Engineer: The target is a CULT domain-containing protein from Gnathostomata: MWLVLVPLLLLPVSRLSGQNASQDSPDELLLCRSCGLEVAASRDLRFVASALALAQRNDTVIGERRVPVQLFQNPQGLRFQVLTFKRAAVHRHWPAEEQFSWFPGHSWAVATCPRCHSHLGWSFQPNVWPRHVTDEEFEESEETFVALIIDRLLQENFAATLLLVPKSYRS

The starting nanobody, numbered sequentially along its chain, is: QVQLQESGGGLVQPGGSLRLSCAASGTLGIFSFLGWYRQAPGKERELVASITGSGGTKYAESVEGRFTISRDNVKNTLYLQMNSLKPEDTAMYYCRDPLTESWGQGTQVTVSS

Here is the predicted structure of the unmutated complex.
Amino acid sequence: MWLVLVPLLLLPVSRLSGQNASQDSPDELLLCRSCGLEVAASRDLRFVASALALAQRNDTVIGERRVPVQLFQNPQGLRFQVLTFKRAAVHRHWPAEEQFSWFPGHSWAVATCPRCHSHLGWSFQPNVWPRHVTDEEFEESEETFVALIIDRLLQENFAATLLLVPKSYRS
Amino acid sequence: QVQLQESGGGLVQPGGSLRLSCAASGTLGIFSFLGWYRQAPGKERELVASITGSGGTKYAESVEGRFTISRDNVKNTLYLQMNSLKPEDTAMYYCRDPLTESWGQGTQVTVSS
């Protein structure tokens, strides 16, 4: 990938490209807040708008990108701020369910951290798909995405400013 | 908020059966993904079985055909029927609703000859 930029004066091509290793890494890593496992990267952010969102915030910065965050509420009244990604390294729990989906036309399955099992969000696939699919089928499609709960993630740069990686929590 | 309490563990011989129960303090709805997890000494915790609110089930390969997960929405209780138990099934067993981020105390299952 590459970024080219010149407006600085001229964005060296590499400012917007990877040629000159600009200090702006195109990928900010997103970690499971509970155990530190890498579960997503900023390069995989993909905004999926939903009319069912209660609100949208545009003040969140991941890496150097301003990204929209959507607020949803489930039928139990719990609220979640989510970012949507075209892919994430999560364990998906099929079968997918259509009822109460936050994204019309898509069915959801719970997504958890593969290491510590923390609930990180939900994967979404088209309603017309079988309720069980393989990880490969899910990951190869451009019609699928993963919503991750922002407060259950930790940006790698923010984690690097902390003294230690958060302890793993096990009962 | 749903809180979960495990029971039903114990010591059993290989080939035996146990039924674990998980009592919920709140209403279990269709959007609840409930699961049984286990952790053997020195191993990572693994998902054993899961059930969605609509009744869809999934099992780890190591227990498929031997274990059955079920839920009773009237009693707000999740069950794990464990048959044909093997020493490899020895572990602390936990039920969980991942939405709530909490783990219970667990219930110990020990299978020994």

Analyst: Every structure and binding effect here is computed rather than measured.

Engineer: The first trial pairs I30->M in CDR1 with L99->W in CDR3. I30 rests on target F100, while L99 touches target F80 and H119 and hydrogen-bonds to R152 through its backbone. What happens?

Analyst: The predicted loss is large, and no reliable binding mode emerges. Tryptophan may be too bulky here, but either edit could be responsible.

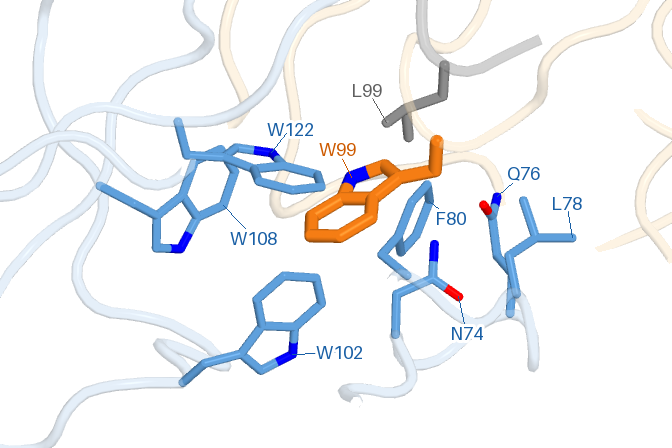
L99->W near target L78, F80 and W108, with the old side chain gray, the new one orange and target residues blue. Here and below, any dashes link polar atoms that lie close in one sampled model; the discussion ignores those that don't recur across predictions.

Engineer: What about L99->Q with S54->N? In CDR2, S54 hydrogen-bonds to target E97 and R131.

Analyst: The design ranks far higher and becomes the current lead. N54 bonds to target E97 and the A96 backbone, Q99 retains the H119 and R152 contacts, and binder I30 now reaches E97. Amides can both donate and accept hydrogen bonds, which may suit these sites, though neither edit is isolated.

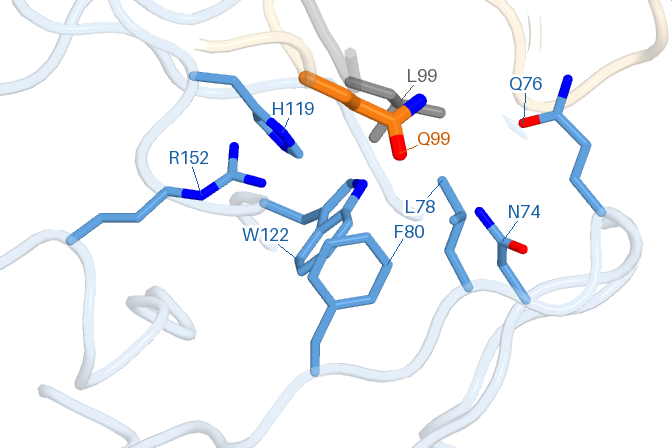
L99->Q near target N74, Q76, F80 and H119.

Engineer: Next come F31->S, F33->L and T52->I. In CDR1, F31 sits against target N74, P75, F100 and W108, and F33 against H93 and V110. T52, in CDR2, only grazes target H93, W94 and P95.

Analyst: The modelled interface deteriorates sharply, leaving no dependable pose. Removing two rings probably strips away hydrophobic packing, but the three effects cannot be separated.

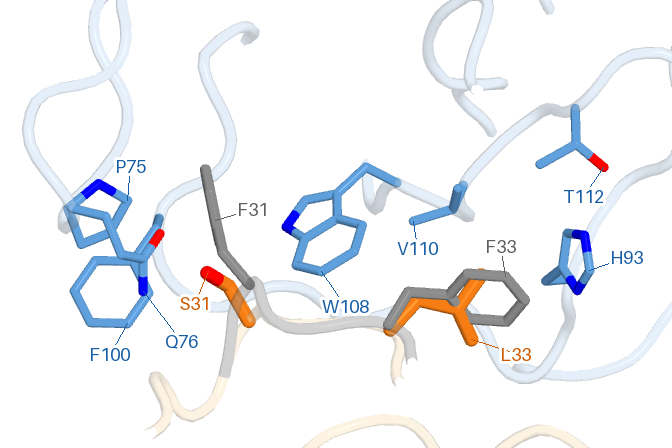
F31->S and F33->L near target H93, F100, W108 and V110.

Engineer: And F31->V alone, at that same patch?

Analyst: It is expected to enhance affinity and joins the current lead. Valine still meets target P75, F100 and W108 and adds Q76, although binder Y37 loses target H117. A compact hydrophobe seems to fit better than the ring.

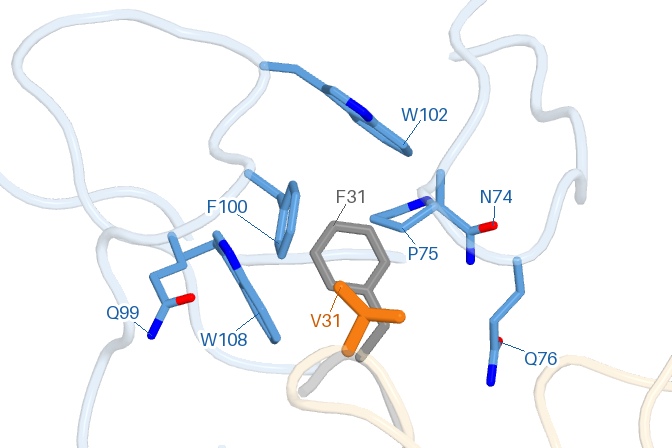
F31->V near target P75, Q76, F100 and W108.

Engineer: How do L28->K, I30->T and F33->Y fare together in CDR1? L28 has no stable target contact, I30 lies against target E97 and F100, and F33 against H93, V110 and T112.

Analyst: They rank far lower, with no trustworthy pose. Added hydroxyls at 30 and 33 could be costly against partly nonpolar surfaces, though the lysine might also contribute.

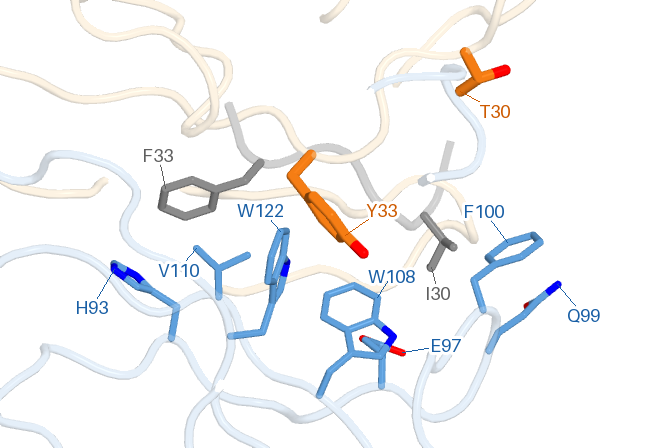
F33->Y and I30->T near target H93, E97, F100 and V110.

Engineer: K58, in CDR2, touches target H93. What does K58->Y do?

Analyst: It gives a predicted gain and is carried forward. Tyrosine settles against target H91 and H117, suggesting that these histidines prefer a neutral packing surface to lysine's charged tip.

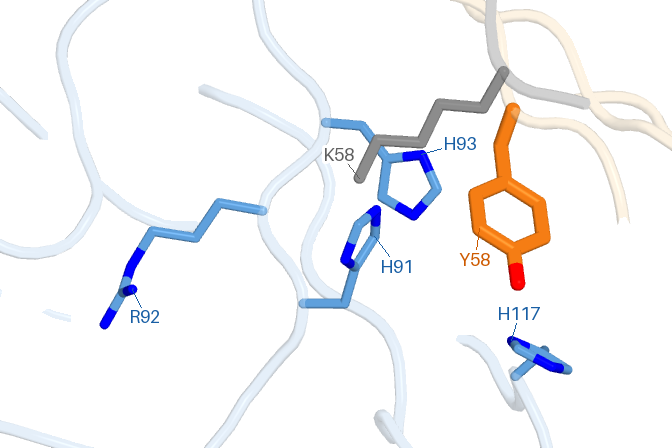
K58->Y near target H91, H93 and H117.

Engineer: Now Y58->R replaces that tyrosine, alongside S32->L in CDR1, where serine only brushes target Q76.

Analyst: The predicted effect is strongly negative, and the binder shifts. R58 bonds to the target's R92 backbone, and L32 lands on P75, F100 and W108. Binder I30 loses target E97 and F100, and V31 loses P75. Leucine may be competing with its neighbours for one patch, but arginine's share is unknown.

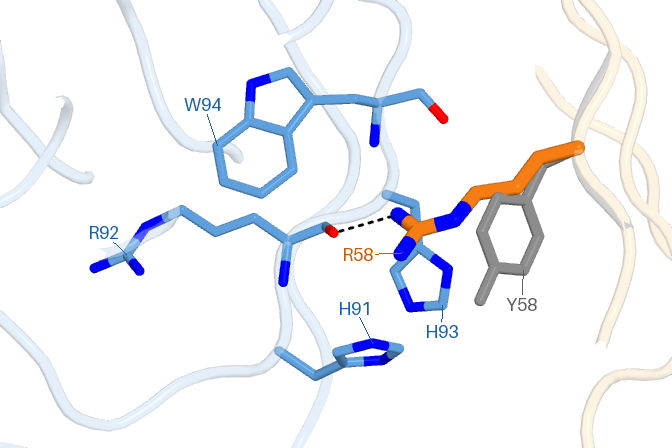
Y58->R near target H91, R92 and H93, with the old binder laid onto the new pose.

Engineer: What of G56->D in CDR2? The glycine lies lightly against target W94 and P95.

Analyst: That is expected to reduce affinity. Aspartate hydrogen-bonds to target H93, but binder F33 loses H93, Y58 loses H91 and N54 loses its E97 bond. A negative charge near the target's acidic loop may unsettle these neighbours.

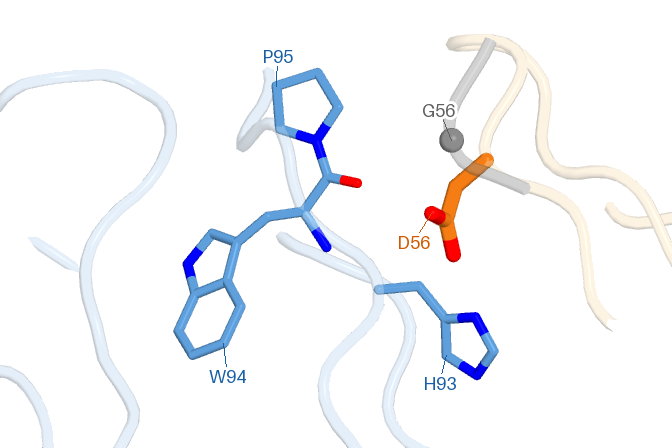
G56->D near target H93, W94 and P95.

Engineer: Then F33->S by itself, replacing the ring against target H93, V110 and T112?

Analyst: A large predicted loss follows, and the binder cannot be placed reliably. A small polar side chain presumably leaves this strand surface uncovered.

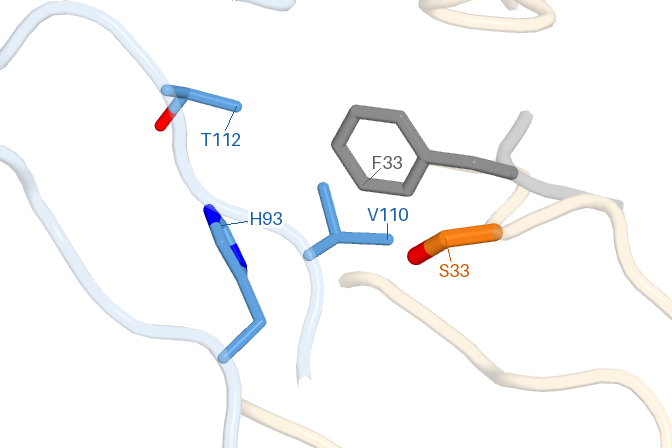
F33->S near target H93, V110 and T112.

Engineer: V31 touches target P75, Q76, F100 and W108. How does V31->G compare?

Analyst: It ranks far lower. Glycine barely reaches target W108, and binder Y58 loses H117. Position 31 appears to need enough hydrophobic bulk to fill the patch, and glycine may also loosen the loop.

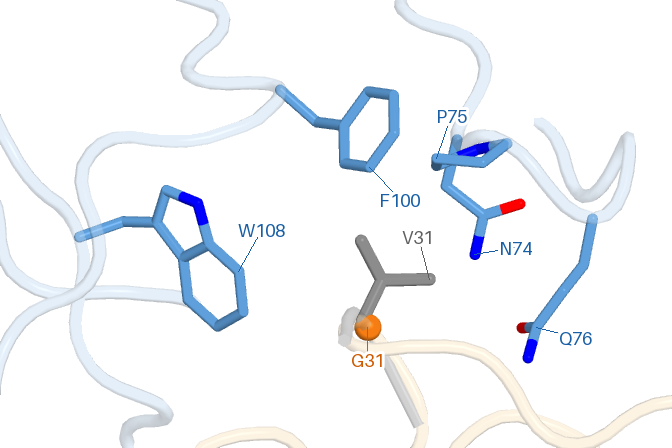
V31->G near target P75, Q76, F100 and W108.

Engineer: The next trial spans all three CDRs with G29->S, G56->S and P98->F. G29 has no lasting contact, G56 skims target W94 and P95, and P98 touches target H119 and bonds to R152 through its backbone.

Analyst: The modelled interface improves, and all three enter the current lead. S29 grazes target Q76, S56 touches H93 and bonds to the W94 backbone, and F98 leans on H117 while keeping the R152 bond. Binder T27 and S32 gain bonds to target Q76, F33 trades H93 for H119, and Q99 leaves H119. The added packing and hydrogen bonds probably help, but no single edit earns the credit.

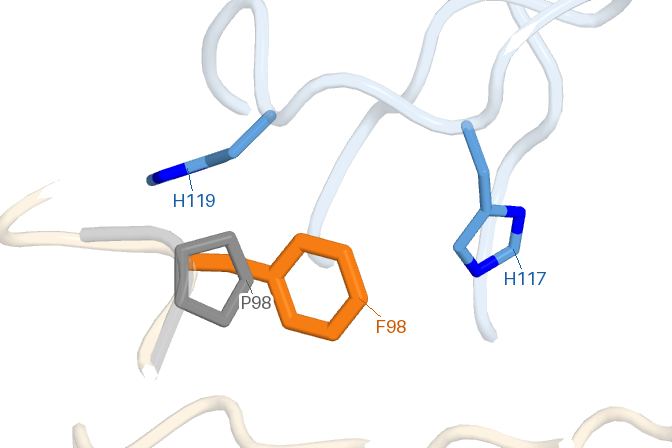
P98->F near target H117 and H119.

Engineer: Binder Q99 now hydrogen-bonds to target N74 and Q76, touches L78 and F80, and keeps its backbone bond to R152. What if Q99->L restores the leucine?

Analyst: Affinity is expected to fall sharply. Leucine keeps only L78 and R152, while binder N54 loses its E97 bond and S56 loses H93. Glutamine apparently suits this mixed site because it packs and also supplies hydrogen bonds that leucine cannot.

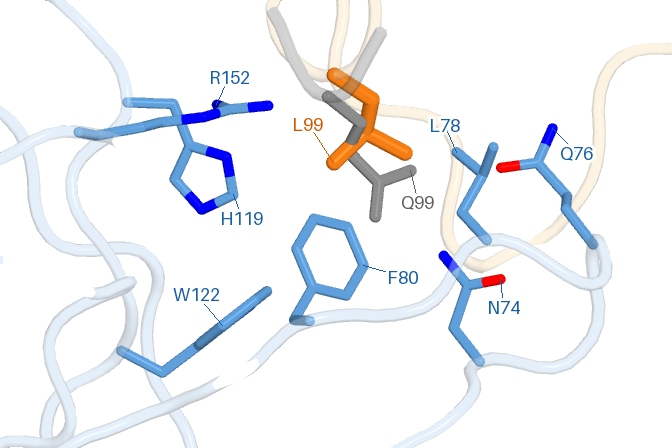
Q99->L near target N74, Q76, L78 and F80.

Engineer: Consider F33->I with Y58->K. F33 covers target V110, T112 and H119, and Y58 covers H91, H93 and H117.

Analyst: The pair ranks lower. I33 keeps V110 and H119 but loses T112, and K58 hardly reaches H91 or H117. Lysine already ranked below tyrosine, so isoleucine's own effect is uncertain.

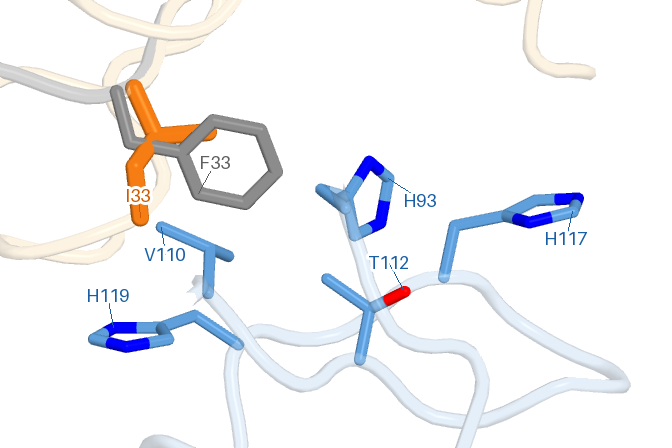
F33->I near target V110, T112 and H119.

Engineer: And Y58->L alone, facing those three histidines?

Analyst: The ranking is about level, so the current lead keeps tyrosine. Leucine touches only target H93, which binder F33 also regains. A neutral packing side chain seems sufficient, even without a ring.

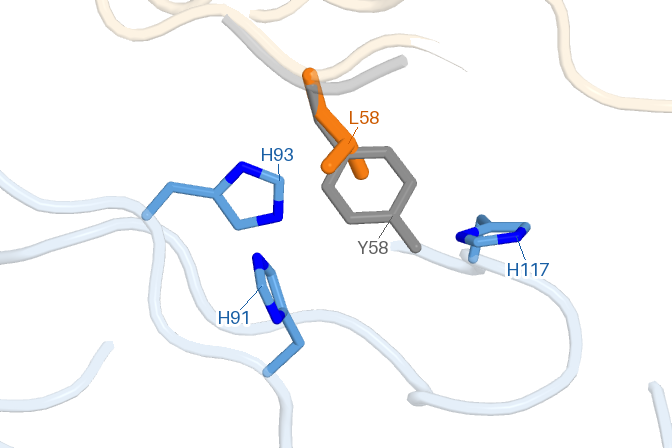
Y58->L near target H91, H93 and H117.

Engineer: In CDR2, S50 hydrogen-bonds to target H117, and T52 sits against H93 and V110. What do S50->L and T52->Y bring?

Analyst: They bring a large predicted loss. L50 gives up the H117 bond. Y52 keeps threonine's contacts and bonds to H93, but binder N54 loses its E97 bond, S56 loses H93 and Y58 loses H91. The extra bulk may crowd the interface, with either edit a possible cause.

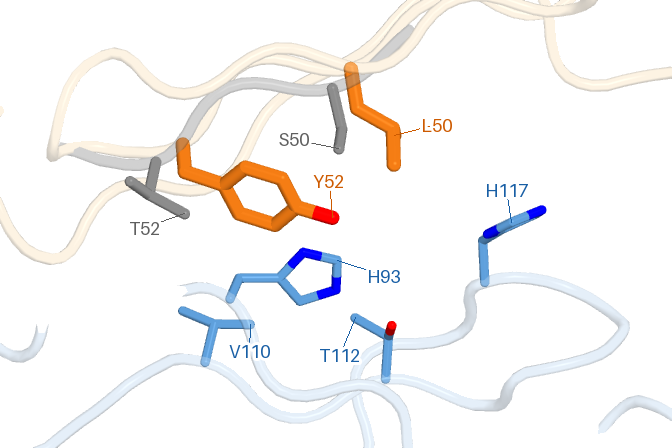
T52->Y and S50->L near target H93, V110 and H117.

Engineer: N54 bonds to target E97 and the P95 backbone. How about N54->G?

Analyst: The predicted effect is roughly neutral, and asparagine stays. Glycine scarcely touches either residue, so those bonds seem dispensable, perhaps because water can replace them.

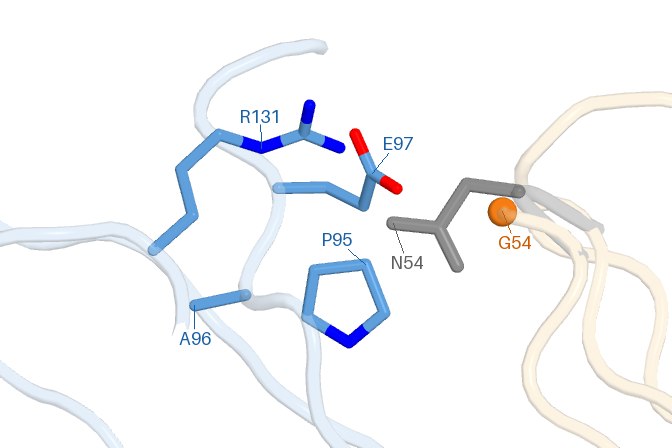
N54->G near target P95, A96 and E97.

Engineer: S56 touches target H93 and bonds to the W94 backbone. What follows from S56->K?

Analyst: Predicted affinity is essentially unchanged, and serine stays. Lysine keeps H93 without the backbone bond, suggesting that this position tolerates length and positive charge.

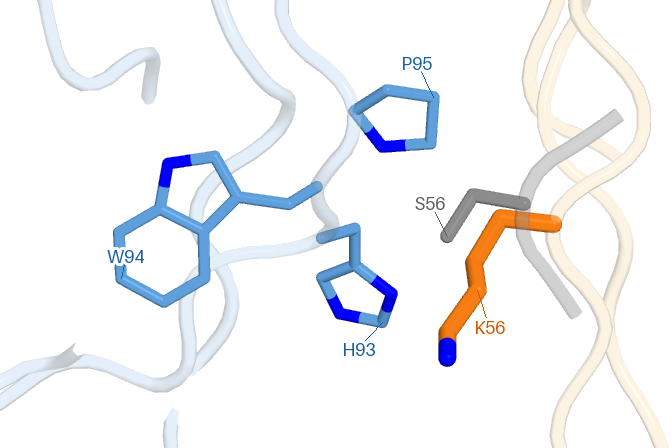
S56->K near target H93, W94 and P95.

Engineer: Which design is best overall?

Analyst: The current lead, carrying G29->S, F31->V, S54->N, G56->S, K58->Y, P98->F and L99->Q, ranks far above the start and has a confidently modelled interface. Its sequence is: QVQLQESGGGLVQPGGSLRLSCAASGTLSIVSFLGWYRQAPGKERELVASITGNGSTYYAESVEGRFTISRDNVKNTLYLQMNSLKPEDTAMYYCRDFQTESWGQGTQVTVSS

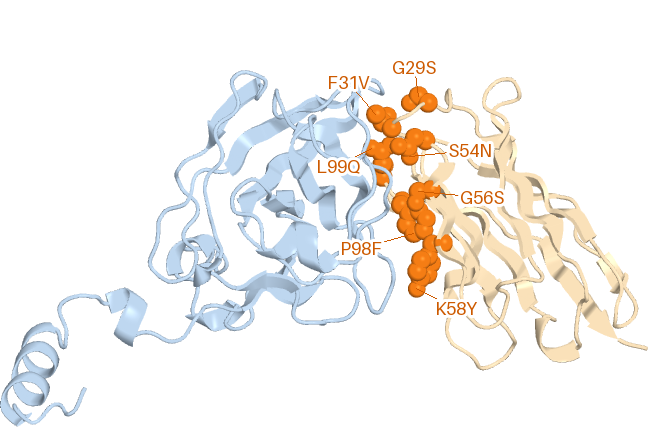
The whole final complex, with the target pale blue, the binder pale orange and side chains that differ from the start as orange spheres.

Engineer: What does this target want from a binder?

Analyst: The predictions favor a compact hydrophobe at binder position 31 against target P75, F100 and W108, and phenylalanine at 33 over V110, T112 and H119. At 99 they favor glutamine, bonding to target N74 and Q76 while packing against L78 and F80. Position 58 prefers a neutral side chain, tyrosine or leucine, beside the target's histidines.

Binder I30, small residues at 32, 50 and 52, and F98 also belong to the favored interface, though their edits were tested only in combinations. Positions 54 and 56 allow more freedom. The predictions argue against glycine at 31, serine at 33, aspartate at 56, lysine at 58 and leucine at 99, and against new contacts that come at the expense of neighbouring ones.